# Substitutions in a minibinder against a bacterial SprT-like protein

A histidine in an HExxH motif, the hallmark of many zinc metalloproteases, marks the site studied on this bacterial SprT-like domain-containing protein. All structures and changes in binding described here are computed, not measured.

Target: MKPQVALPKRVRVGGVWYRVVLEEELVGDDGIELLGQHDYGRLVLRLSRATAPELLPFVLLHEVLHACVTVCGADSHQEEQIVAGLSHTLLQVLRENPGLVRYLLSSTKEERSGTSSVRRIDGGSVPAAMSDGEETGGSS

Starting 86-residue minibinder: QSWLEVAVENIDKFYGHGEMFRRIRRLGDSPIGRRVREIAREGLRTYDRREIRRFIRELKALLNQTSDEDERVVIANLIFFLMLMQ

Modelled complex:
């Protein structure tokens, strides 16, 4: 399979921008080799270049999920176990269900007719120039 | 071979912890299969990074000792999950 999309340079989670950094060798504070790291204090998601390119999506999603947990204020003794399993399951769900992805990324304004100024639930509207993401779901 | 290569070749066979645990339970009763089951039970539940590191080292050694394809696939993916948890 060919990964045709470059690694994002940053990811926004809960209104906060994290830089995405790909490091030649990623080690934790205790010298342990890591595949990825979520650093809330510095707002960085670090990935190890030693990780095969095919595994990087799983590693990145793993770190993004840690960021989600931090931003939503959840706390669990089992966070690593949950996030590790969820990163695999969720990524496969997204890959196997492009219709789900398109639906989740769409706004409700398409279903509510042509009045583009309306985003009733959120109070705001996405401009009619909904430019990001709308063309990516077409191919198979 | 490298655990990374084995993991890459087989990563799409595992849908989270549930599928991995199911495959681990189905391993035969070889000494390696039994040890992998023990490590999975403890390694996926621990928060001790030193213990995780020891399990990863042991799994890498077991990977080099087995030619059983089911064992190799499970070991490589368990290493990947444990490394994510570090």
């Amino acid at each position: 399979m060919k990964p045709q999309v470059a690694l994002p340079k940053r990811v926004r989670v809960g209104g906060v921008w994290y830089r995405v950094v790909l490091e030649e060798e990623l080690v934790g504070d205790d010298g342990i080799e890591l595949l990825g790291q979520h650093d809330y204090g510095r707002l960085v998601l670090r990935l190890s270049r030693a990780t095969a390119p095919e595994l990087l999506p799983f590693v990145l999603l793993h770190e993004v999920l840690h960021a989600c947990v931090t931003v939503c204020g959840a706390d669990s003794h089992q966070e690593e176990q949950i996030v590790a399993g969820l990163s695999h399951t969720l990524l496969q769900v997204l890959r196997e269900n492009p219709g789900l992805v398109r639906y989740l990324l769409s706004s409700t304004k398409e279903e509510r007719s042509g009045t583009s100024s309306v985003r009733r639930i959120d109070g705001g509207s996405v401009p009619a120039a909904m430019s990001d993401g709308e063309e990516t779901g077409g191919s198979s | 071979q490298s655990w990374l290569e084995v993991a890459v070749e087989n990563i799409d066979k595992f849908y989270g912890h549930g599928e991995m645990f199911r495959r681990i339970r189905r391993l035969g009763d070889s000494p390696i299969g039994r040890r992998v089951r023990e490590i999975a039970r403890e390694g996926l539940r621990t928060y001790d990074r030193r213990e995780i590191r020891r399990f990863i080292r042991e799994l890498k050694a077991l990977l080099n000792q087995t030619s059983d394809e089911d064992e190799r696939v499970v070991i490589a993916n368990l290493i990947f999950f444990l490394m994510l948890m570090q």

Binder helix 5 lies against target Leu35, Leu55, Phe58, Val59 and the motif's His62. Each trial modifies the running best, initially the starting design. Substituted residues belong to the binder, and their contact partners to the target.

## Trial 1: p.Gly16Val + p.Arg49Lys + p.Phe81Met + p.Leu84Phe

In helix 5, Phe81 contacts target Ala84, Gly85 and His88, and Leu84 contacts Val59 and His62. Arg49 forms a salt bridge with Asp30, and Gly16 grazes His88. The predicted hold is far looser, with no reliable placement. Reshaping two hydrophobic contacts may spoil the fit.

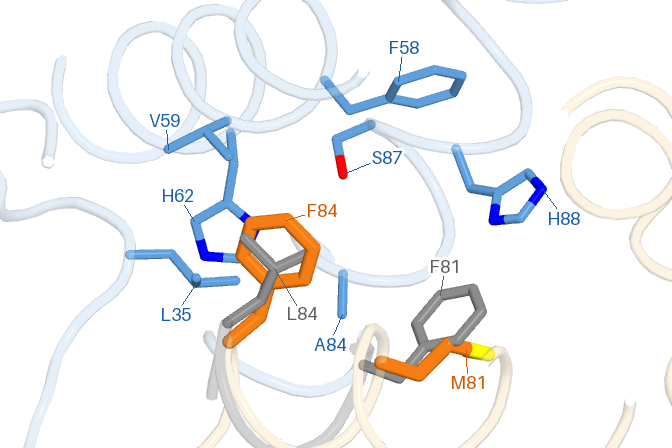
Binder p.Leu84Phe + p.Phe81Met near target Val59, His62 and His88, with old side chains gray, new ones orange and target residues blue. These views use one predicted model apiece and draw its polar contacts as dashes; the text follows the consensus of the predictions, so the two can differ.

## Trial 2: p.Asp12Thr + p.Gly16Gln + p.Arg45Tyr + p.Met85Asn

Met85, in helix 5, rests on target Glu80 and Gln81, while the others make glancing contacts. Under this variant, interaction is predicted to be strongly disfavoured. No dependable complex emerges, perhaps because short, polar asparagine cannot reproduce methionine's packing.

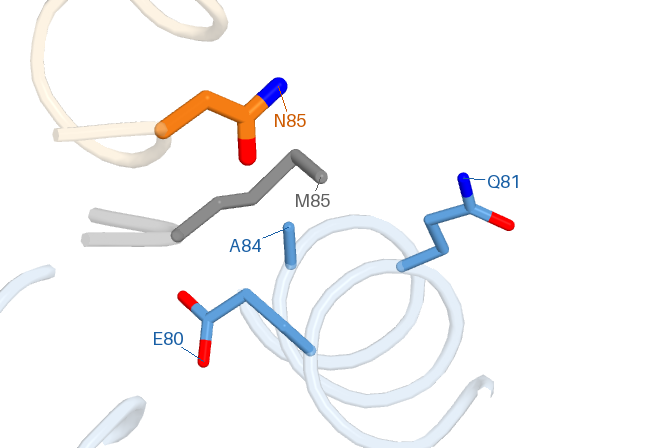
Binder p.Met85Asn near target Glu80, Gln81 and Ala84.

## Trial 3: p.Arg49Glu + p.Arg53Leu + p.Phe80Asn + p.Phe81Tyr

Both helix 4 arginines touch target Ile32, and Arg49 pairs with Asp30. Phe80 covers the hydrophobic patch around Leu55 and, like Phe81, meets His88. On this prediction, binding would be much weaker. The geometry is uncertain, but lost packing and repulsion from Asp30 are plausible causes.

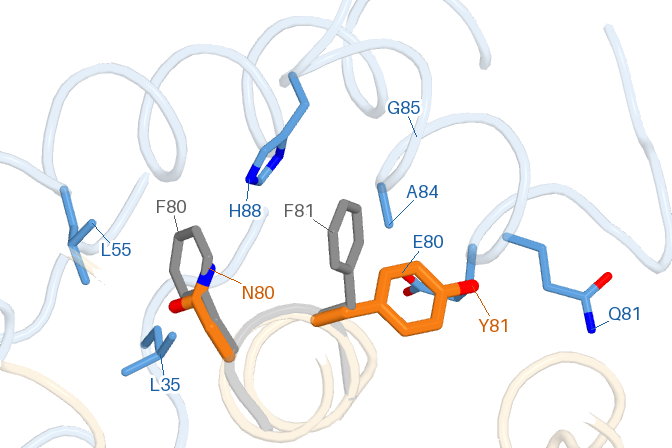
Binder p.Phe80Asn + p.Phe81Tyr, overlaid on the earlier pose, near target Leu35, Leu55 and His88.

## Trial 4: p.Tyr15Phe + p.Tyr47Gln + p.Phe81Ser + p.Met85Phe

Loop residues Tyr15 and Tyr47 hydrogen-bond to target Glu96 and the His77 backbone, respectively. Phe81 and Met85 line the target helix bearing Ala84. The modelled hold is much looser, without a trustworthy pose. Losing Tyr15's hydroxyl and Phe81's ring may contribute.

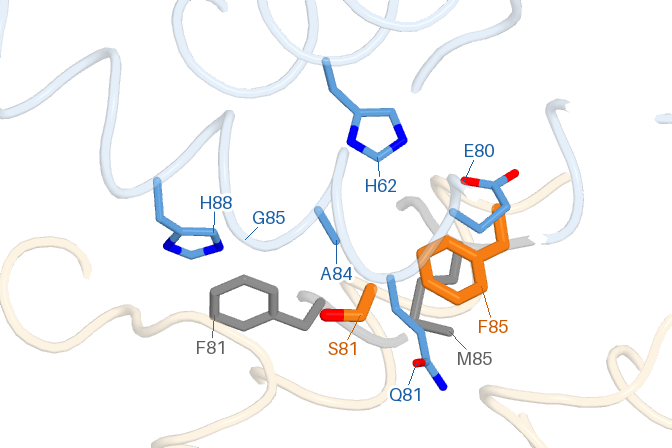
Binder p.Met85Phe + p.Phe81Ser near target Glu80, Gln81 and His88.

## Trial 5: p.Ile11Leu + p.Leu44Met + p.Phe81Trp + p.Met83Phe

Ile11 touches target Leu55 and Phe58, Leu44's backbone bonds to Gln81, Phe81 meets Gly85, and Met83 contacts Glu33 and Leu35. Interaction is expected to be heavily disfavoured, and placement is unresolved. All four remain hydrophobic, suggesting that shape matters too.

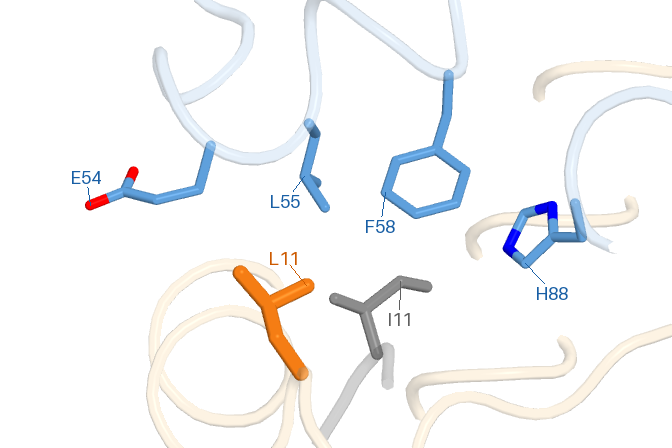
Binder p.Ile11Leu, overlaid on the earlier pose, near target Leu55 and Phe58.

## Trial 6: p.Phe14His + p.Leu44Ile + p.Phe81Ala

Loop residue Phe14 skims target His88, against which Phe81 sits, and Leu44 bonds to Gln81. These substitutions would make predicted binding far weaker. No convincing pose results, possibly because alanine leaves Phe81's space empty.

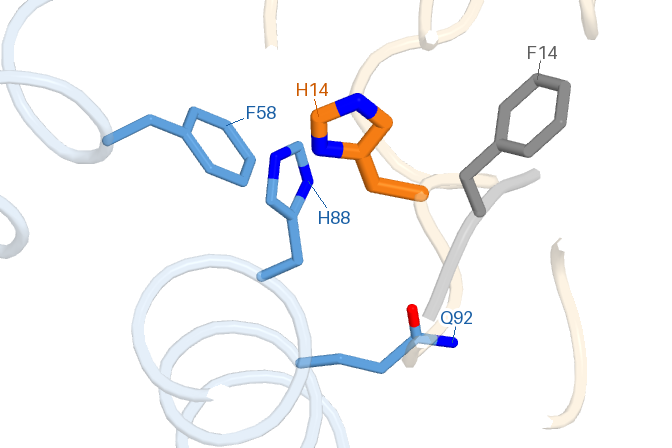
Binder p.Phe14His near target Phe58, His88 and Gln92.

## Trial 7: p.Ile11Arg + p.Leu44Arg + p.Phe80Tyr

Ile11 and Phe80 share target Leu55 and Phe58, while Leu44 bonds to Gln81. The computed hold is far looser, with no settled arrangement. The hydrophobic patch probably accommodates a charge or hydroxyl poorly.

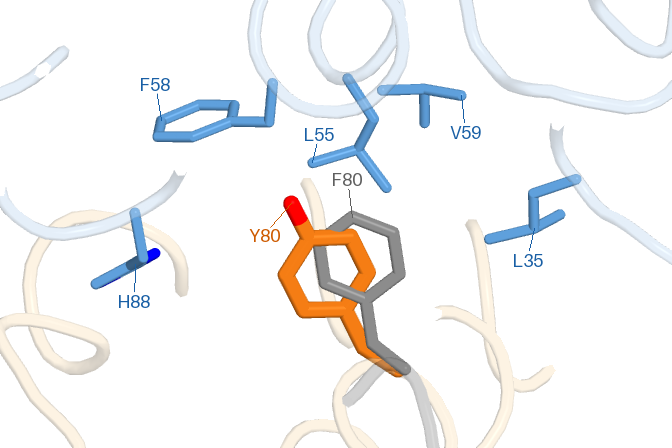
Binder p.Phe80Tyr near target Leu35, Leu55, Phe58 and Val59.

## Trial 8: p.Leu4Gln + p.His17Met + p.Gln86Leu

Leu4, in helix 1, touches target Ala52, and His17, in helix 2, touches Gln81. Terminal Gln86 contacts Ile32 and bonds to the Glu33 backbone. Under this variant, interaction is predicted to be favoured, making it the running best.

Gln4 hydrogen-bonds to the backbones of Ala50 and Ala52 and reaches Leu55. Met17 only brushes Gln81, and Leu86 keeps Ile32 but loses the bond. The Gln4 amide may explain the gain by satisfying backbone groups in a target loop, although its effect is not isolated.

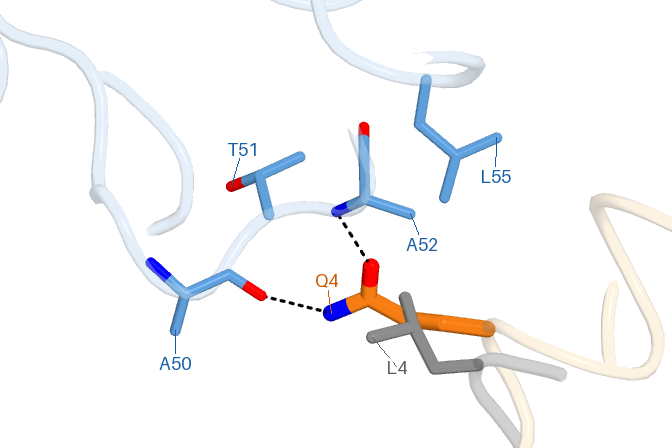
Binder p.Leu4Gln near target Ala50, Ala52 and Leu55.

## Trial 9: p.Gln4Ser + p.Tyr47Arg + p.Leu84Glu

Gln4 and Tyr47 bond to the target backbone, and Leu84 sits against Val59 and His62. On this prediction, binding would be far weaker. With no reliable pose, possible causes are serine's shorter reach and the cost of burying glutamate.

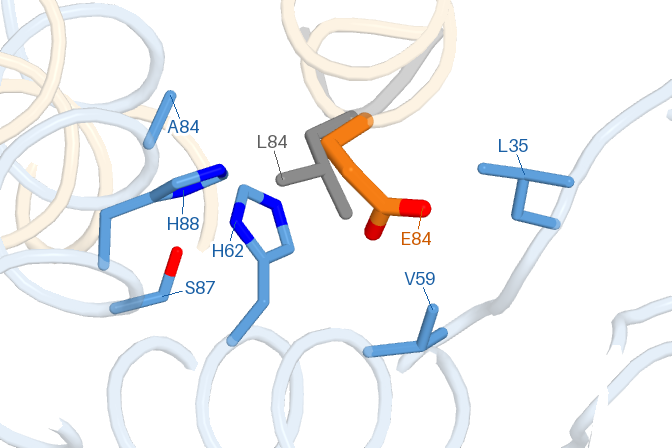
Binder p.Leu84Glu, overlaid on the earlier pose, near target Val59 and His62.

## Trial 10: p.Ala7Ser + p.Arg50Val + p.Leu84Lys

Ala7 grazes target Leu55, Arg50 grazes Ile32, and Leu84 contacts Val59 and His62. The expected hold is much looser, and docking is uncertain. Lysine may be a poor replacement for leucine beside nonpolar Val59.

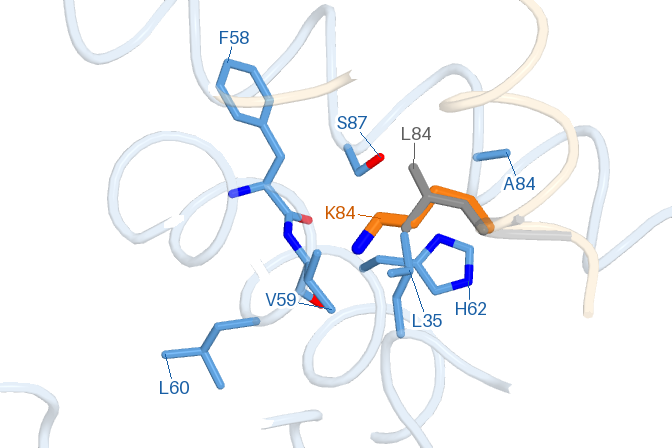
Binder p.Leu84Lys, overlaid on the earlier pose, near target Val59, His62 and Ser87.

## Trial 11: p.Leu44Phe + p.Arg50Met + p.Arg53Leu

Leu44, in helix 3, now only skims target Gln81. Arg50 brushes Ile32, and Arg53 rests on it. Predicted interaction is essentially unaffected, so the running best stands. Phe44 gains packing and a backbone bond with Gln81, while Met50 and Leu53 preserve the Ile32 contacts, suggesting tolerant positions.

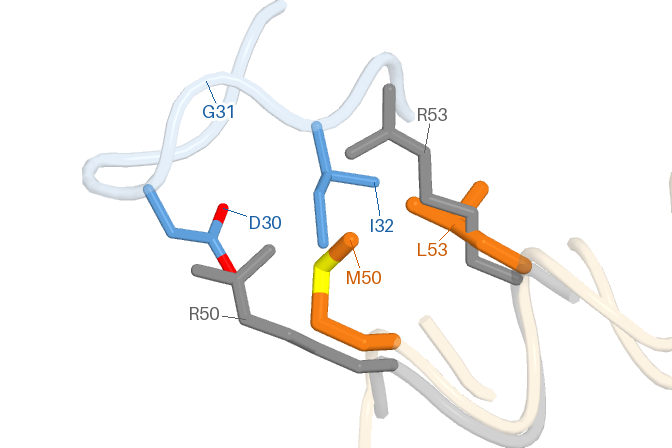
Binder p.Arg53Leu + p.Arg50Met near target Asp30 and Ile32.

## Trial 12: p.Ala7Leu + p.Glu19Asp + p.Arg41Glu + p.Arg53Ala

Ala7, in helix 1, scarcely reaches target Leu55, and Arg53 contacts Ile32. Glu19 and Arg41 lack stable partners. On this prediction, binding would be stronger, and all four substitutions carry forward.

Leu7 settles against Leu55, and Ala53 retains Ile32. Binder Phe14 gains Leu55, Phe58 and a backbone bond to His88, while binder Gln4, Ile11 and Tyr15 lose some packing. Fuller coverage of the hydrophobic patch plausibly outweighs those losses.

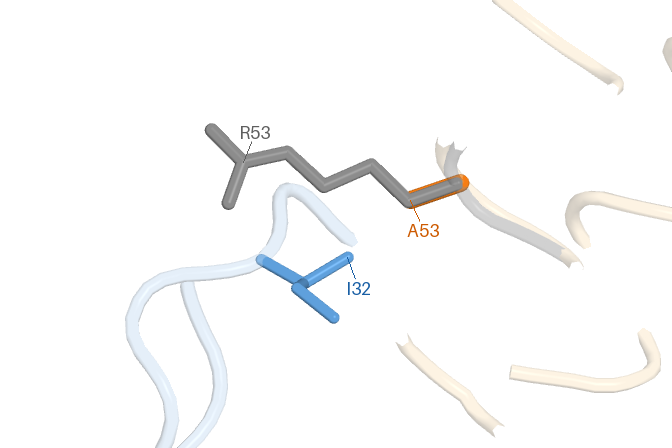
Binder p.Arg53Ala near target Ile32, with the old binder overlaid on the new pose.

## Trial 13: p.Val8Ala + p.Arg25Glu + p.Arg45Asn + p.Tyr47Asp

Val8 touches target Glu54, and Tyr47 both packs against and bonds to His77. Arg45 grazes Gln81, while Arg25 has no lasting partner. The predicted hold is looser. Ala8 keeps Glu54, but Asp47 loses His77 and binder Phe14 leaves Leu55 and Phe58. Lost aromatic packing is a likely cause.

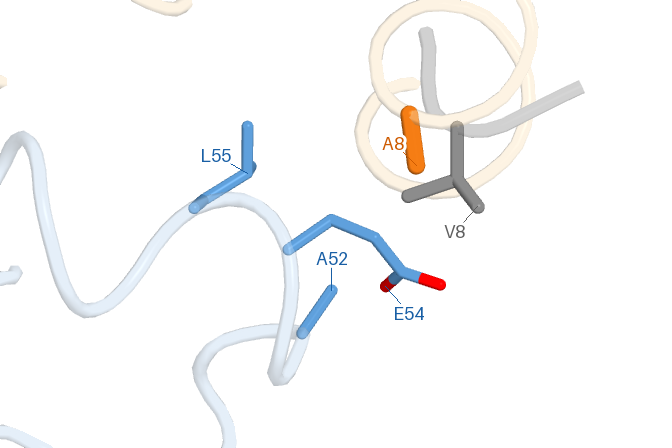
Binder p.Val8Ala near target Ala52, Glu54 and Leu55.

## Trial 14: p.Tyr15Asp + p.Arg45Gln + p.Ala53Arg

Tyr15 and Arg45 lightly touch target His88 and Gln81, respectively, and Ala53 meets Ile32. Under this variant, modelled interaction is disfavoured. Arg53 keeps Ile32, but Asp15 lies near Glu96, suggesting repulsion between negative charges.

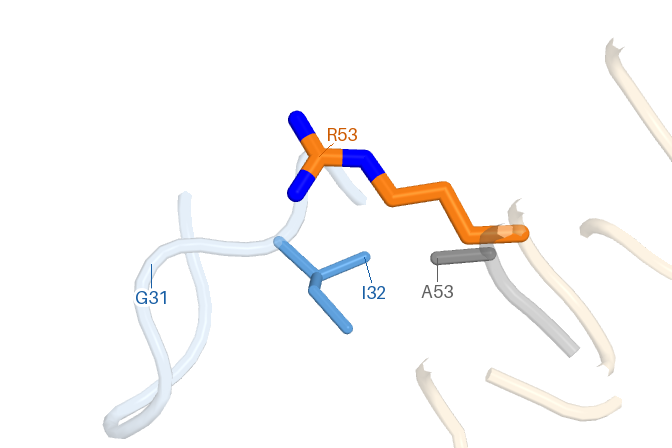
Binder p.Ala53Arg near target Gly31 and Ile32.

## Trial 15: p.Asp12Asn + p.Arg26Leu + p.Arg49Gln + p.Leu84Lys

Arg49 pairs with target Asp30, and Leu84 contacts Val59, His62 and Ala84. The others lack steady partners. Binding is predicted to be weaker. Lys84 hydrogen-bonds to Ser87 and the Ala84 backbone but loses Val59, while Gln49 forfeits the salt bridge. The new bonds apparently fail to compensate.

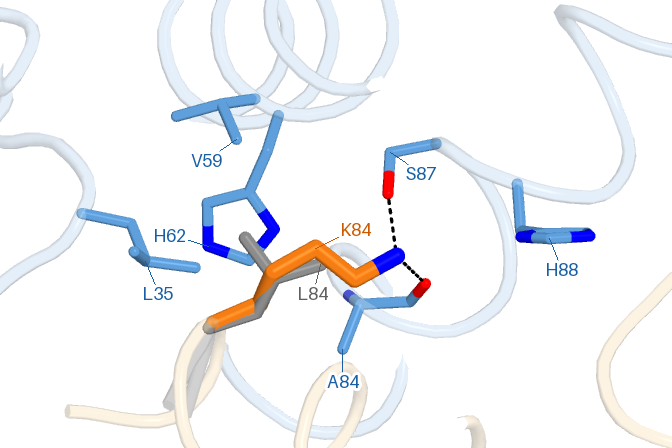
Binder p.Leu84Lys near target Val59, His62, Ala84 and Ser87.

## Trial 16: p.Phe14Val + p.Tyr47Gln + p.Leu86Phe

Phe14 spans target Leu55, Phe58 and His88, Tyr47 engages His77, and Leu86 touches Ile32. The computed hold is looser. Val14 misses Leu55, and Gln47 keeps the His77 bond without the packing. Phe86 adds Leu34, seemingly too little to offset the two lost rings.

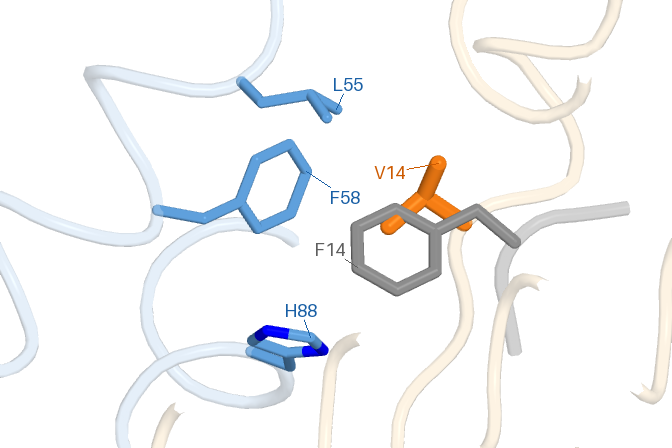
Binder p.Phe14Val near target Leu55, Phe58 and His88.

## Trial 17: p.Gln4Phe + p.Phe14Gln + p.Arg45His

Gln4 bonds to target Ala50 and Ala52, Phe14 covers Leu55, Phe58 and His88, and Arg45 skims Gln81. Interaction is expected to be strongly disfavoured. Phe4 loses the bonds, and Gln14 and His45 make no stable contact. Polarity at binder positions 4 and 14 probably now mismatches both surfaces.

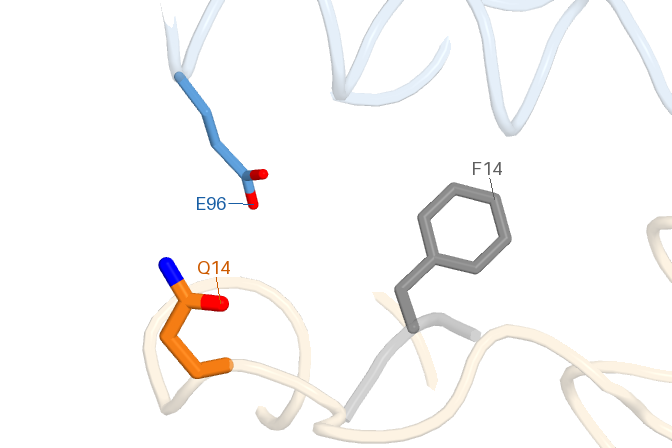
Binder p.Phe14Gln with target Glu96, the old binder overlaid on the new pose.

## The resulting design

The overall best, from trial 12, carries p.Leu4Gln + p.Ala7Leu + p.His17Met + p.Glu19Asp + p.Arg41Glu + p.Arg53Ala + p.Gln86Leu. It is predicted to bind far better than the starting design.

Sequence: QSWQEVLVENIDKFYGMGDMFRRIRRLGDSPIGRRVREIAEEGLRTYDRREIARFIRELKALLNQTSDEDERVVIANLIFFLMLML

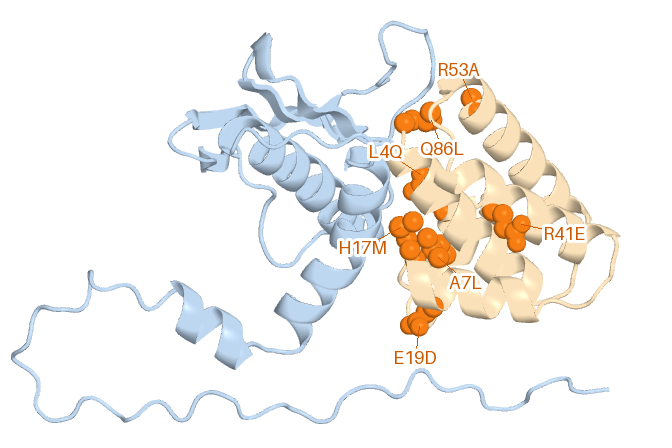
The final complex, with the target pale blue, the binder pale orange and side chains that differ from the start as orange spheres.

## What the target wants from a binder

Because substitutions come in groups, preferences at single positions are inferences. The predictions favour a hydrophobic binder face of Phe80, Phe81, Met83, Leu84 and Met85, extended over target Leu55 by binder Leu7 and Phe14. Around it, they favour an amide at position 4 for the backbone of target Ala50 and Ala52, tyrosine at 47 for target His77, and arginine at 49 for target Asp30. Binder positions 44, 50 and 53 appear to accept some change.

The predictions disfavour resizing the central hydrophobic side chains, placing polar residues at binder positions 14, 80 or 84, and bringing a negative charge near target Glu96.